# Interface notes on a nanobody against a DUF3630 family protein

## The tryptophan helix and its surroundings

A tryptophan, followed directly by a leucine and a cysteine, forms a helical stretch at the heart of the site considered here. It belongs to a DUF3630 family protein from Alteromonas, and the sequence shown may be one domain of that protein. The binder is a nanobody, a single antibody domain that reaches its target mainly through three loops, CDR1, CDR2 and CDR3. Structures and effects on binding alike are computed scores and models, not laboratory measurements.

Target sequence: MRSPCKPLDKRKLADRLVITGNKAVFTVPLPSDKHATTQFIEQFLQSTGTRLISSEWGADRFQAVLEQQSQRFYLHIEWLCEAMWLEYEHSTDDIENLVNTLTD

Starting nanobody: EVQLVESGGGLVQPGGSLRLSCAASGRTSGIKAKGWYRQAPGKGRELVAGINTNSGRTGYADSVKGRFTISRDNAKNTLYLQMNSLRPEDTAVYYCAFIEYIGGKPGGPLEYYWGQGTLVTVSS

The two are predicted to dock like this:
Amino acid sequence: MRSPCKPLDKRKLADRLVITGNKAVFTVPLPSDKHATTQFIEQFLQSTGTRLISSEWGADRFQAVLEQQSQRFYLHIEWLCEAMWLEYEHSTDDIENLVNTLTD
Amino acid sequence: EVQLVESGGGLVQPGGSLRLSCAASGRTSGIKAKGWYRQAPGKGRELVAGINTNSGRTGYADSVKGRFTISRDNAKNTLYLQMNSLRPEDTAVYYCAFIEYIGGKPGGPLEYYWGQGTLVTVSS
Repeated sequence: MRSPCKPLDKRKLADRLVITGNKAVFTVPLPSDKHATTQFIEQFLQSTGTRLISSEWGADRFQAVLEQQSQRFYLHIEWLCEAMWLEYEHSTDDIENLVNTLTD
Repeated sequence: EVQLVESGGGLVQPGGSLRLSCAASGRTSGIKAKGWYRQAPGKGRELVAGINTNSGRTGYADSVKGRFTISRDNAKNTLYLQMNSLRPEDTAVYYCAFIEYIGGKPGGPLEYYWGQGTLVTVSS
């Protein structure tokens, strides 16, 4: 399958998320640069049926505000700490709903 | 568990230099990264410079590249920020942060331990 236009493999992505409370941590390597980050985001949006509301680049970090079925959540990437995770604003139920869309 | 104390702030003229220090005490094992953040009045706290504990990789905000240098002395558990060619827009409270993975689990989320801050004022 050729990037960058291909959706993420849903089964592989679901296997690479660890849910703790209202957060889900990616266990995959971080995107290596701005282009790879953009590709990753596009693939995530397609694979999960989510919409990008806004995004922000900072020094050595990226944050996106995402929306699925009127529920908002955040994607955080912090390269300095080698960290990438999702965080729902309100409850753990919303994270599990997102993961369910990934598992078919 | 980690206690951080910043020092070295003060009033300085544009073009001047300051060196900030952050002394750490308590548990410092498990810290993934260390950094300097700043917060100007009415703004959010932003990363200025950081260093990954294991790799030593550094990151800088674009606005300070070439003027600021982060360094550390592991024997003294001290983090430094050398600030040269200071500008009025560098005026802020500067915070030291030590950062680890919550629960020690690689990948995030992160927990930040903050110092009290030290004020840097760049003005004629």

Residues are numbered sequentially along each chain, not by an antibody scheme. On the target, the helical stretch is Trp79, Leu80 and Cys81. Beside it lie a strand running from Glu82 to Trp85, acidic residues at Glu78 and Asp60, and a patch containing Lys23 and Val25. In the starting model, CDR1 and CDR2 of the binder cover Asp60 and the helical residues, while CDR3 spans Cys81, the neighbouring strand and Lys23. This nanobody is the first reference, and each mutant is compared with the reference current at that point.

## The Met84 strand and the CDR3 loop

The first mutant combines Ser29→Phe in CDR1 with Glu100→Gly and Gly107→Tyr in CDR3. It ranks far worse than the reference, which stays unchanged. In the reference, binder Ser29 and Glu100 have no steady target contact, whereas Gly107 forms a backbone-to-backbone hydrogen bond with target Met84. The mutant has no reliably modelled placement, so its new contacts cannot be read. A bulky tyrosine may crowd the site of that bond, but the three substitutions are not separated.

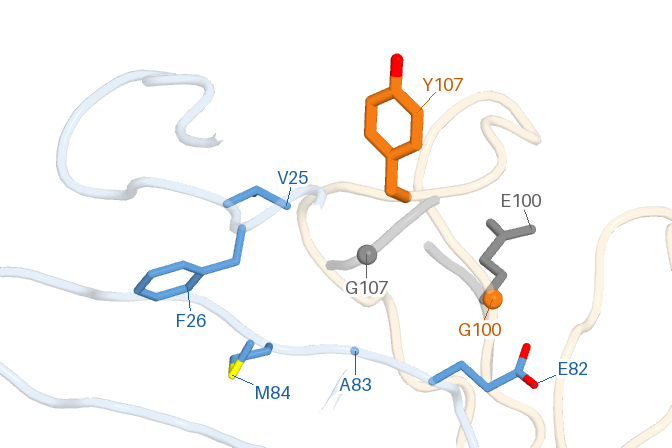
Glu100→Gly and Gly107→Tyr near target Val25, Phe26, Glu82, Ala83 and Met84, with the variant laid onto the earlier pose; old side chains are gray, new ones orange and target residues blue. Here and below, any dashes link polar atoms that lie close in one sampled model; the description keeps to bonds found in a majority of the models.

The next mutant carries Gly50→Asp in CDR2 together with Tyr101→Gly and Pro106→Ala in CDR3. It comes out far behind in the prediction, and the reference is kept. Binder Gly50 only grazes Leu80, and Pro106 only grazes Val25. Tyr101 does more: its side chain hydrogen-bonds to the backbone of Cys81 and Glu82 and rests against Cys81. Glycine has no side chain to do this, a plausible part of the loss, though the other two changes may contribute.

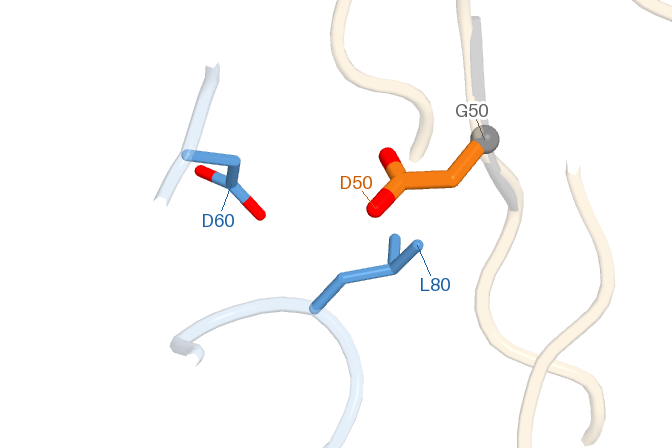
Gly50→Asp beside target Asp60 and Leu80, with the variant laid onto the earlier pose.

## Asp60, Leu80 and the first two loops

Arg57→Leu is a single substitution in CDR2. This mutant ranks far lower, so Arg57 remains. In the reference, the arginine forms a salt bridge with target Asp60, hydrogen-bonds to the backbone of Trp79 and lies against the Trp79 side chain. Leucine is uncharged and cannot replace the salt bridge, which probably accounts for much of the drop. The model gives no dependable view of leucine's own contacts.

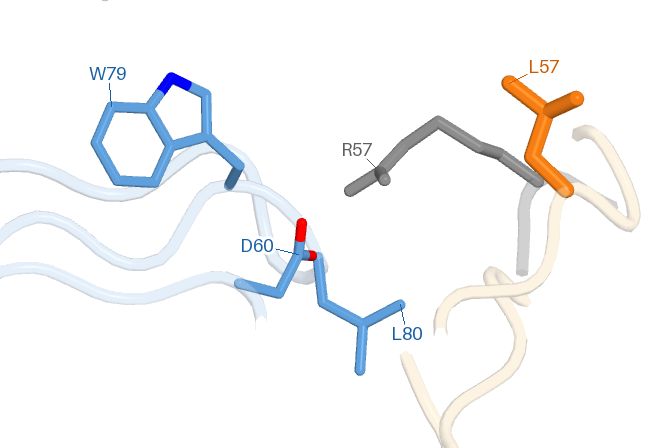
Arg57→Leu near target Asp60, Trp79 and Leu80, with the variant laid onto the earlier pose.

In CDR1, Ala33→Gly removes a single methyl group. The mutant ranks worse, a plain loss rather than a large one, and is not carried forward. Ala33 sits against target Leu80, nonpolar against nonpolar. Glycine offers less nonpolar surface there, a likely reason for the lower rank, although the mutant's pose is too uncertain to confirm it.

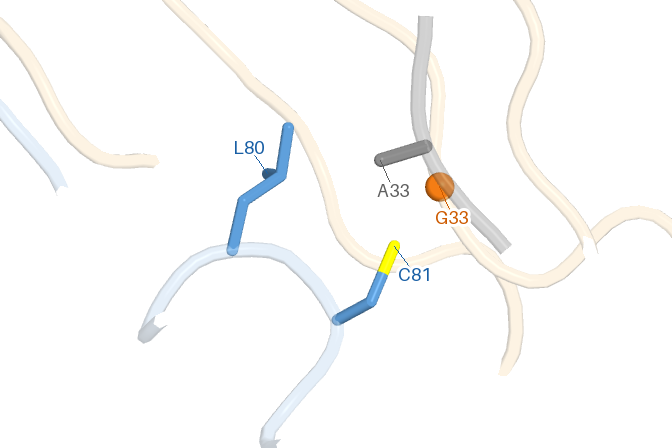
Ala33→Gly near target Leu80 and Cys81.

Another mutant joins Gly50→Glu in CDR2 to Ile99→Val and Tyr101→Leu in CDR3. It ranks far worse, leaving the reference in place. Ile99 normally rests on target Cys81, next to the contacts of Tyr101 described above. Leucine cannot form tyrosine's side-chain hydrogen bonds, which may matter here, but the added acid at position 50 and the trimmed Ile99 are equally open suspects. No trustworthy pose exists to choose between them.

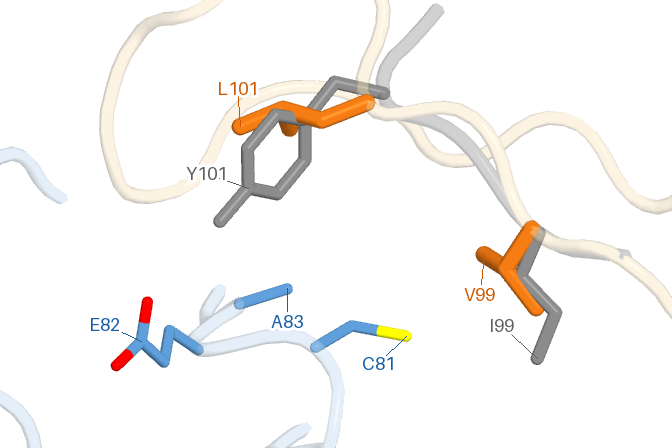
Ile99→Val and Tyr101→Leu near target Cys81, Glu82 and Ala83, with the variant laid onto the earlier pose.

Gly50→Ile tests a larger, uncharged side chain at the same CDR2 position. It ranks about level with the reference, and the glycine is retained. The isoleucine now touches target Asp60 and Leu80. In exchange, Ala33 loses its contact with Leu80, and Arg57 loses both its salt bridge with Asp60 and its hydrogen bond to the Trp79 backbone. The nonpolar gain seems to be offset by these losses.

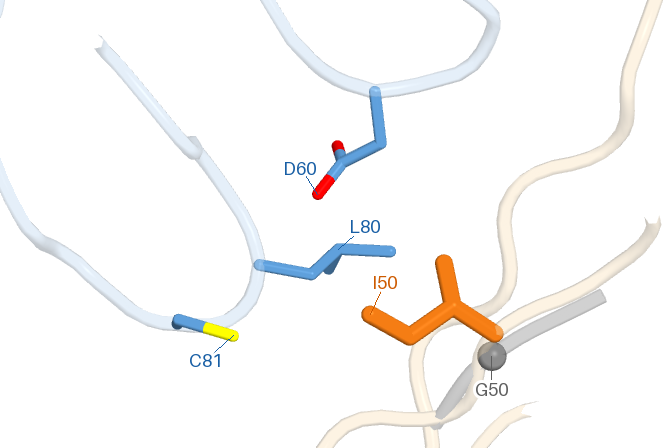
Gly50→Ile near target Asp60, Leu80 and Cys81.

## Lys23 and Trp85

Pro109→Ala changes a CDR3 residue that lies against target Lys23 and Trp85. The mutant comes out far behind, and Pro109 stays. Alanine is smaller and presents less surface to the broad tryptophan, which may explain the fall. The variant's placement is not modelled with confidence, so the lost contact is inferred rather than seen.

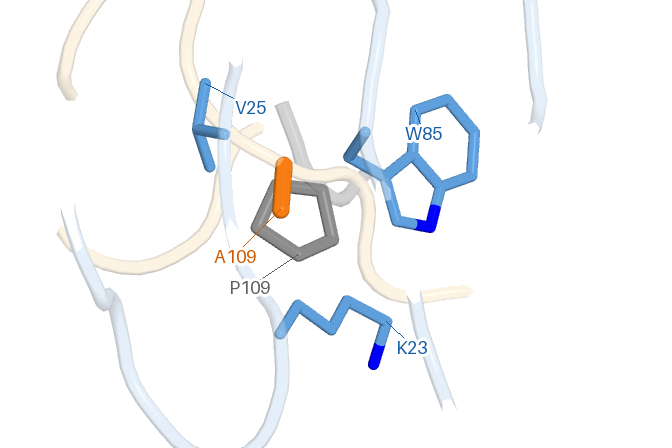
Pro109→Ala near target Lys23, Val25 and Trp85.

## Asp60 again, with Val25 and Glu78

One mutant combines Arg57→Leu and Gly59→Arg in CDR2 with Lys105→Leu in CDR3. It ranks better, and all three substitutions enter the new reference. Leu57 has no steady target contact, but Arg59, replacing a glycine that had none, forms a salt bridge with Asp60 and touches Asp60, Trp79 and Leu80. Leu105 gains contacts with Thr20 and Val25. Nearby, binder Leu47 shifts from Ala59 to Asp60, and Tyr101 gives up its hydrogen bond to the Glu82 backbone. The arginine appears to take over the charge pairing once supplied by Arg57, though the separate contributions are not resolved here.

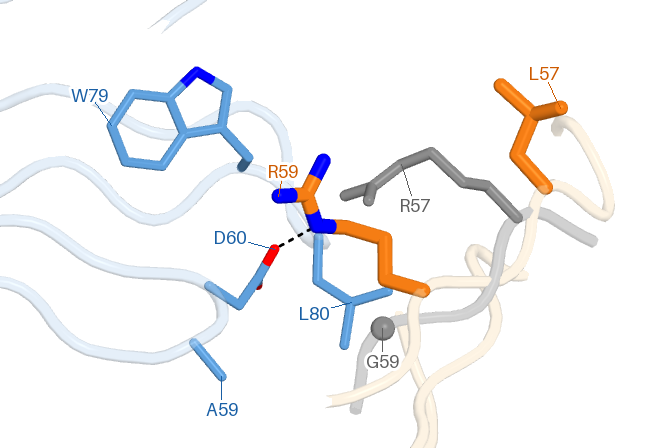
Arg57→Leu and Gly59→Arg near target Ala59, Asp60, Trp79 and Leu80.

Tyr112→Phe removes a hydroxyl group near the end of CDR3. The mutant ranks higher and becomes the reference. Tyr112 hydrogen-bonds to target Glu78; phenylalanine only grazes that residue. Elsewhere, binder Asn52 gains a hydrogen bond to Glu82. That new bond may compensate for the lost one, but the contacts do not fully explain the improvement.

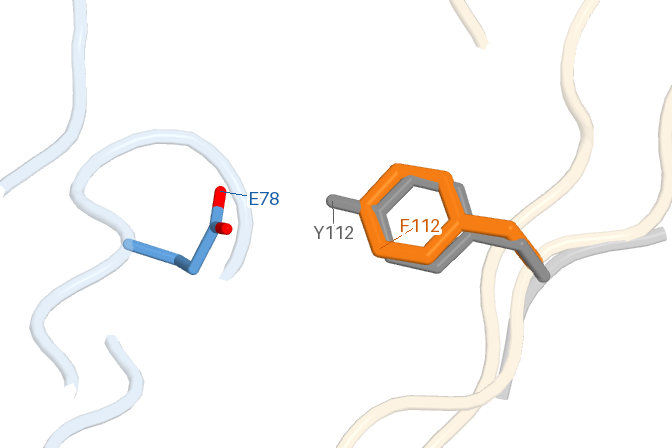
Tyr112→Phe beside target Glu78.

## Leu80, the CDR3 core and the charged rim

Ala33→Trp places a large aromatic side chain in CDR1. It ranks far lower than the reference, so alanine remains. The small Ala33 sits against target Leu80, and tryptophan is probably too bulky for the space. With no dependable pose, any clash remains an inference.

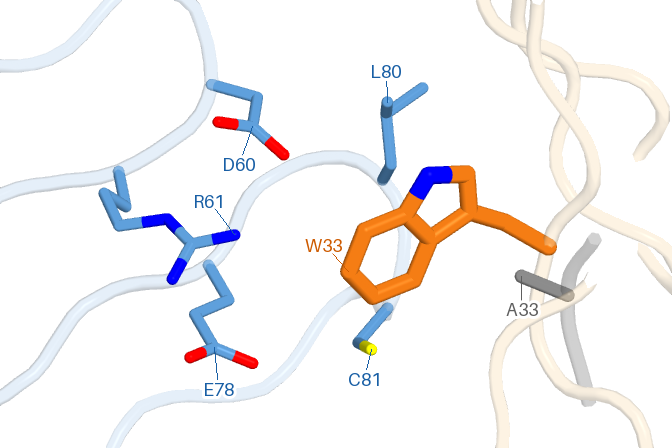
Ala33→Trp near target Asp60, Arg61, Glu78, Leu80 and Cys81.

Leu110→Phe alters a central CDR3 residue. The mutant ranks far worse and is set aside. Leu110 touches target Glu78, Cys81, Ala83 and Trp85. Phenylalanine is also nonpolar, so greasiness alone does not seem to be enough; its larger, flat ring may fit this crowded spot poorly. Its actual placement is unresolved.

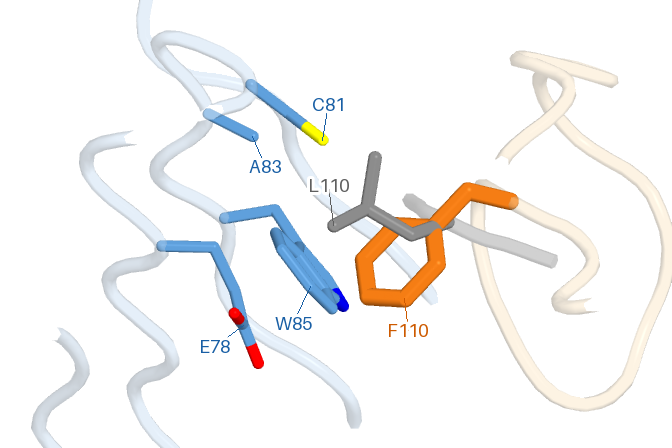
Leu110→Phe near target Glu78, Cys81, Ala83 and Trp85, with the variant laid onto the earlier pose.

Gly50→Asp appears again, this time alone and on the newer reference. It comes out far behind, and Gly50 stays. The glycine only skims Leu80, so little existing contact is at stake. An added negative charge close to target Asp60 is likely to be unfavourable, in line with the uncharged isoleucine ranking level in the earlier reference.

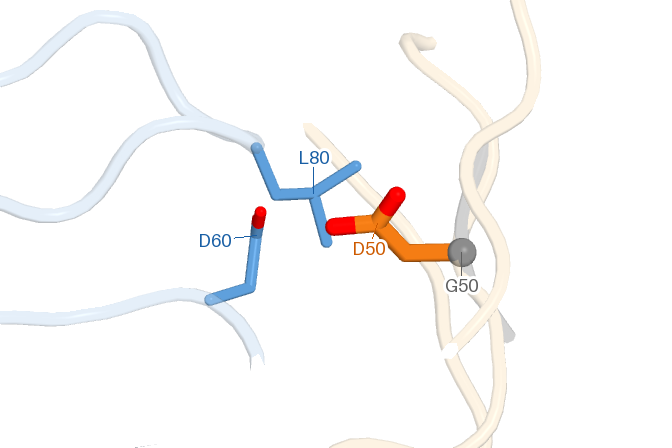
Gly50→Asp beside target Asp60 and Leu80, with the variant laid onto the earlier pose.

Arg59→Gly reverses one of the CDR2 substitutions while leaving Leu57 in place. The mutant ranks far lower, and Arg59 is kept. Its salt bridge with Asp60 and its contacts with Trp79 and Leu80 have no counterpart in glycine. With Leu57 also present, neither position carries an arginine to pair with Asp60, a reasonable explanation for the drop.

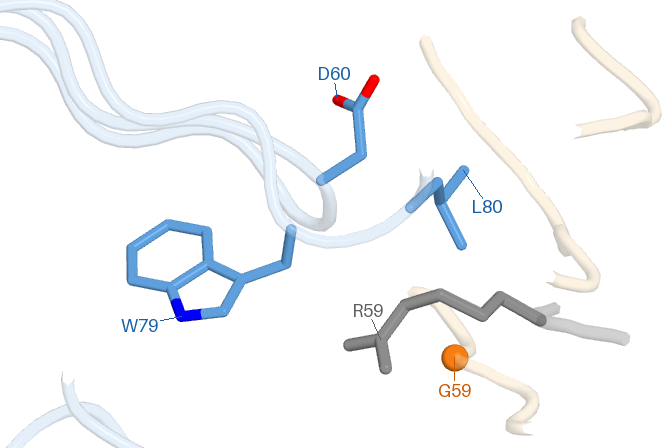
Arg59→Gly near target Asp60, Trp79 and Leu80.

Arg59→Tyr puts a large aromatic side chain at that position instead. This mutant, too, ranks far worse, and the reference does not change. Tyrosine has size and a ring to offer Trp79 and Leu80 but no positive charge for Asp60. Charge therefore looks more important than bulk, although the mutant's pose is not reliable enough to show its contacts.

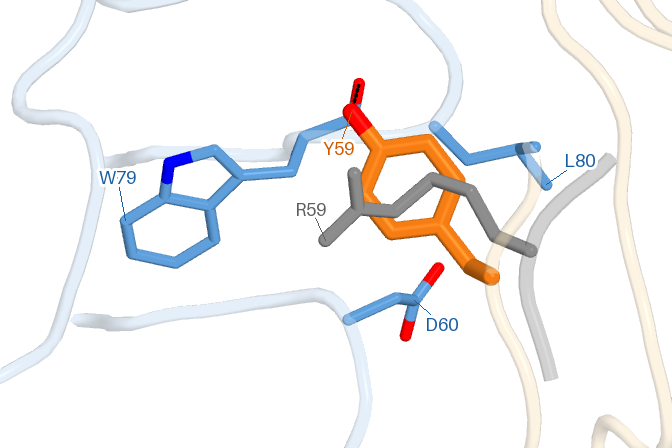
Arg59→Tyr near target Asp60, Trp79 and Leu80.

Lys32→Gly strips a charged side chain from CDR1. The prediction places it far behind, so Lys32 remains. The lysine forms a salt bridge with target Glu82 and lies against Cys81. Glycine can supply neither the charge nor the side-chain contact, which plausibly accounts for the loss.

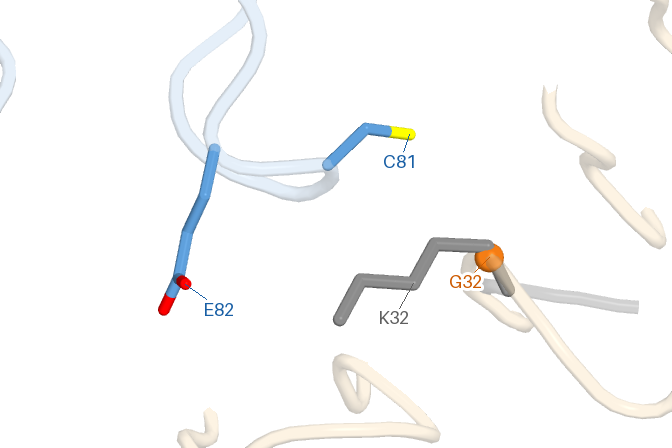
Lys32→Gly near target Cys81 and Glu82.

## CDR3 away from the surface

Ile102→Ser changes a CDR3 residue with no steady target contact. The mutant ranks better and becomes the reference. Serine makes no steady contact either, and the only listed change nearby is that Leu110 loses its contact with Ala83. The contacts do not explain the gain.

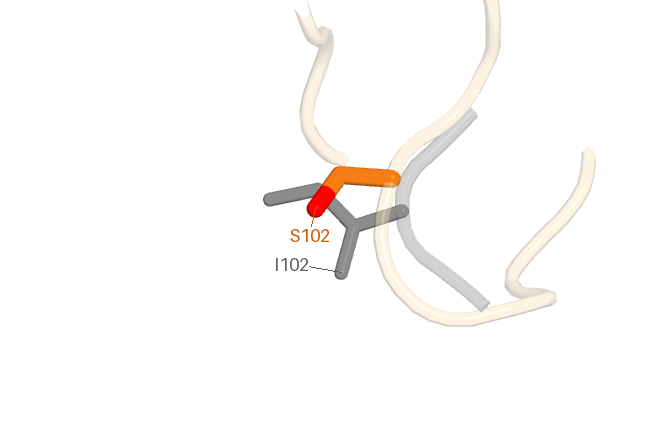
Ile102→Ser in CDR3, with no target residue close enough to be drawn.

## The resulting complex

The best-ranked design carries Arg57→Leu, Gly59→Arg, Ile102→Ser, Lys105→Leu and Tyr112→Phe. It ranks far better than the starting nanobody, and its interface is modelled with confidence. Whether it binds in reality is unknown.

Final nanobody: EVQLVESGGGLVQPGGSLRLSCAASGRTSGIKAKGWYRQAPGKGRELVAGINTNSGLTRYADSVKGRFTISRDNAKNTLYLQMNSLRPEDTAVYYCAFIEYSGGLPGGPLEFYWGQGTLVTVSS

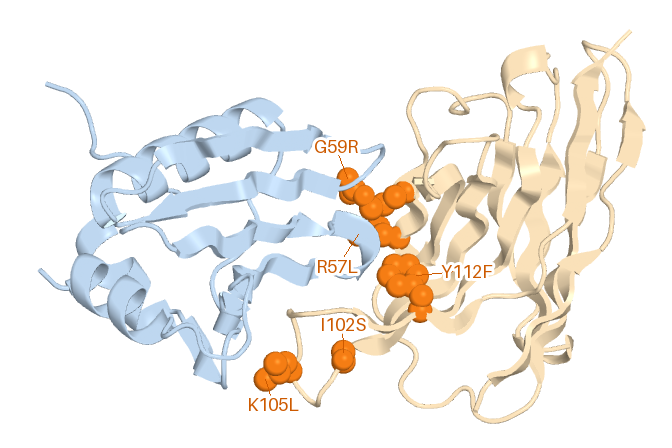
The whole final complex, with the target pale blue, the binder pale orange and the side chains that differ from the start shown as orange spheres.

## What this target wants from a binder

The predictions favor positive charge facing the target's acidic residues. One arginine in CDR2 should reach Asp60: position 57 serves in the starting design and position 59 in the final one, where neither glycine nor tyrosine substitutes for it. Lys32 plays the matching role at Glu82. Negative charge at position 50 is best avoided, while glycine and isoleucine rank alike there.

Against Leu80, position 33 favors a small nonpolar side chain: glycine ranks lower and tryptophan far lower. In CDR3, Leu110 and Pro109 are best kept beside Trp85, since even the conservative changes tried there rank far worse. Tyr101 and Gly107 also look worth keeping, for their hydrogen bonds to the target backbone, but they change only alongside other residues, so the evidence is weaker. The same caution applies to Leu105, whose nonpolar contacts with Thr20 and Val25 arrive in a combined mutant.

Finally, contact lists are an incomplete guide. Phenylalanine ranks above tyrosine at position 112 despite losing a hydrogen bond, and serine ranks above isoleucine at position 102 without touching the target.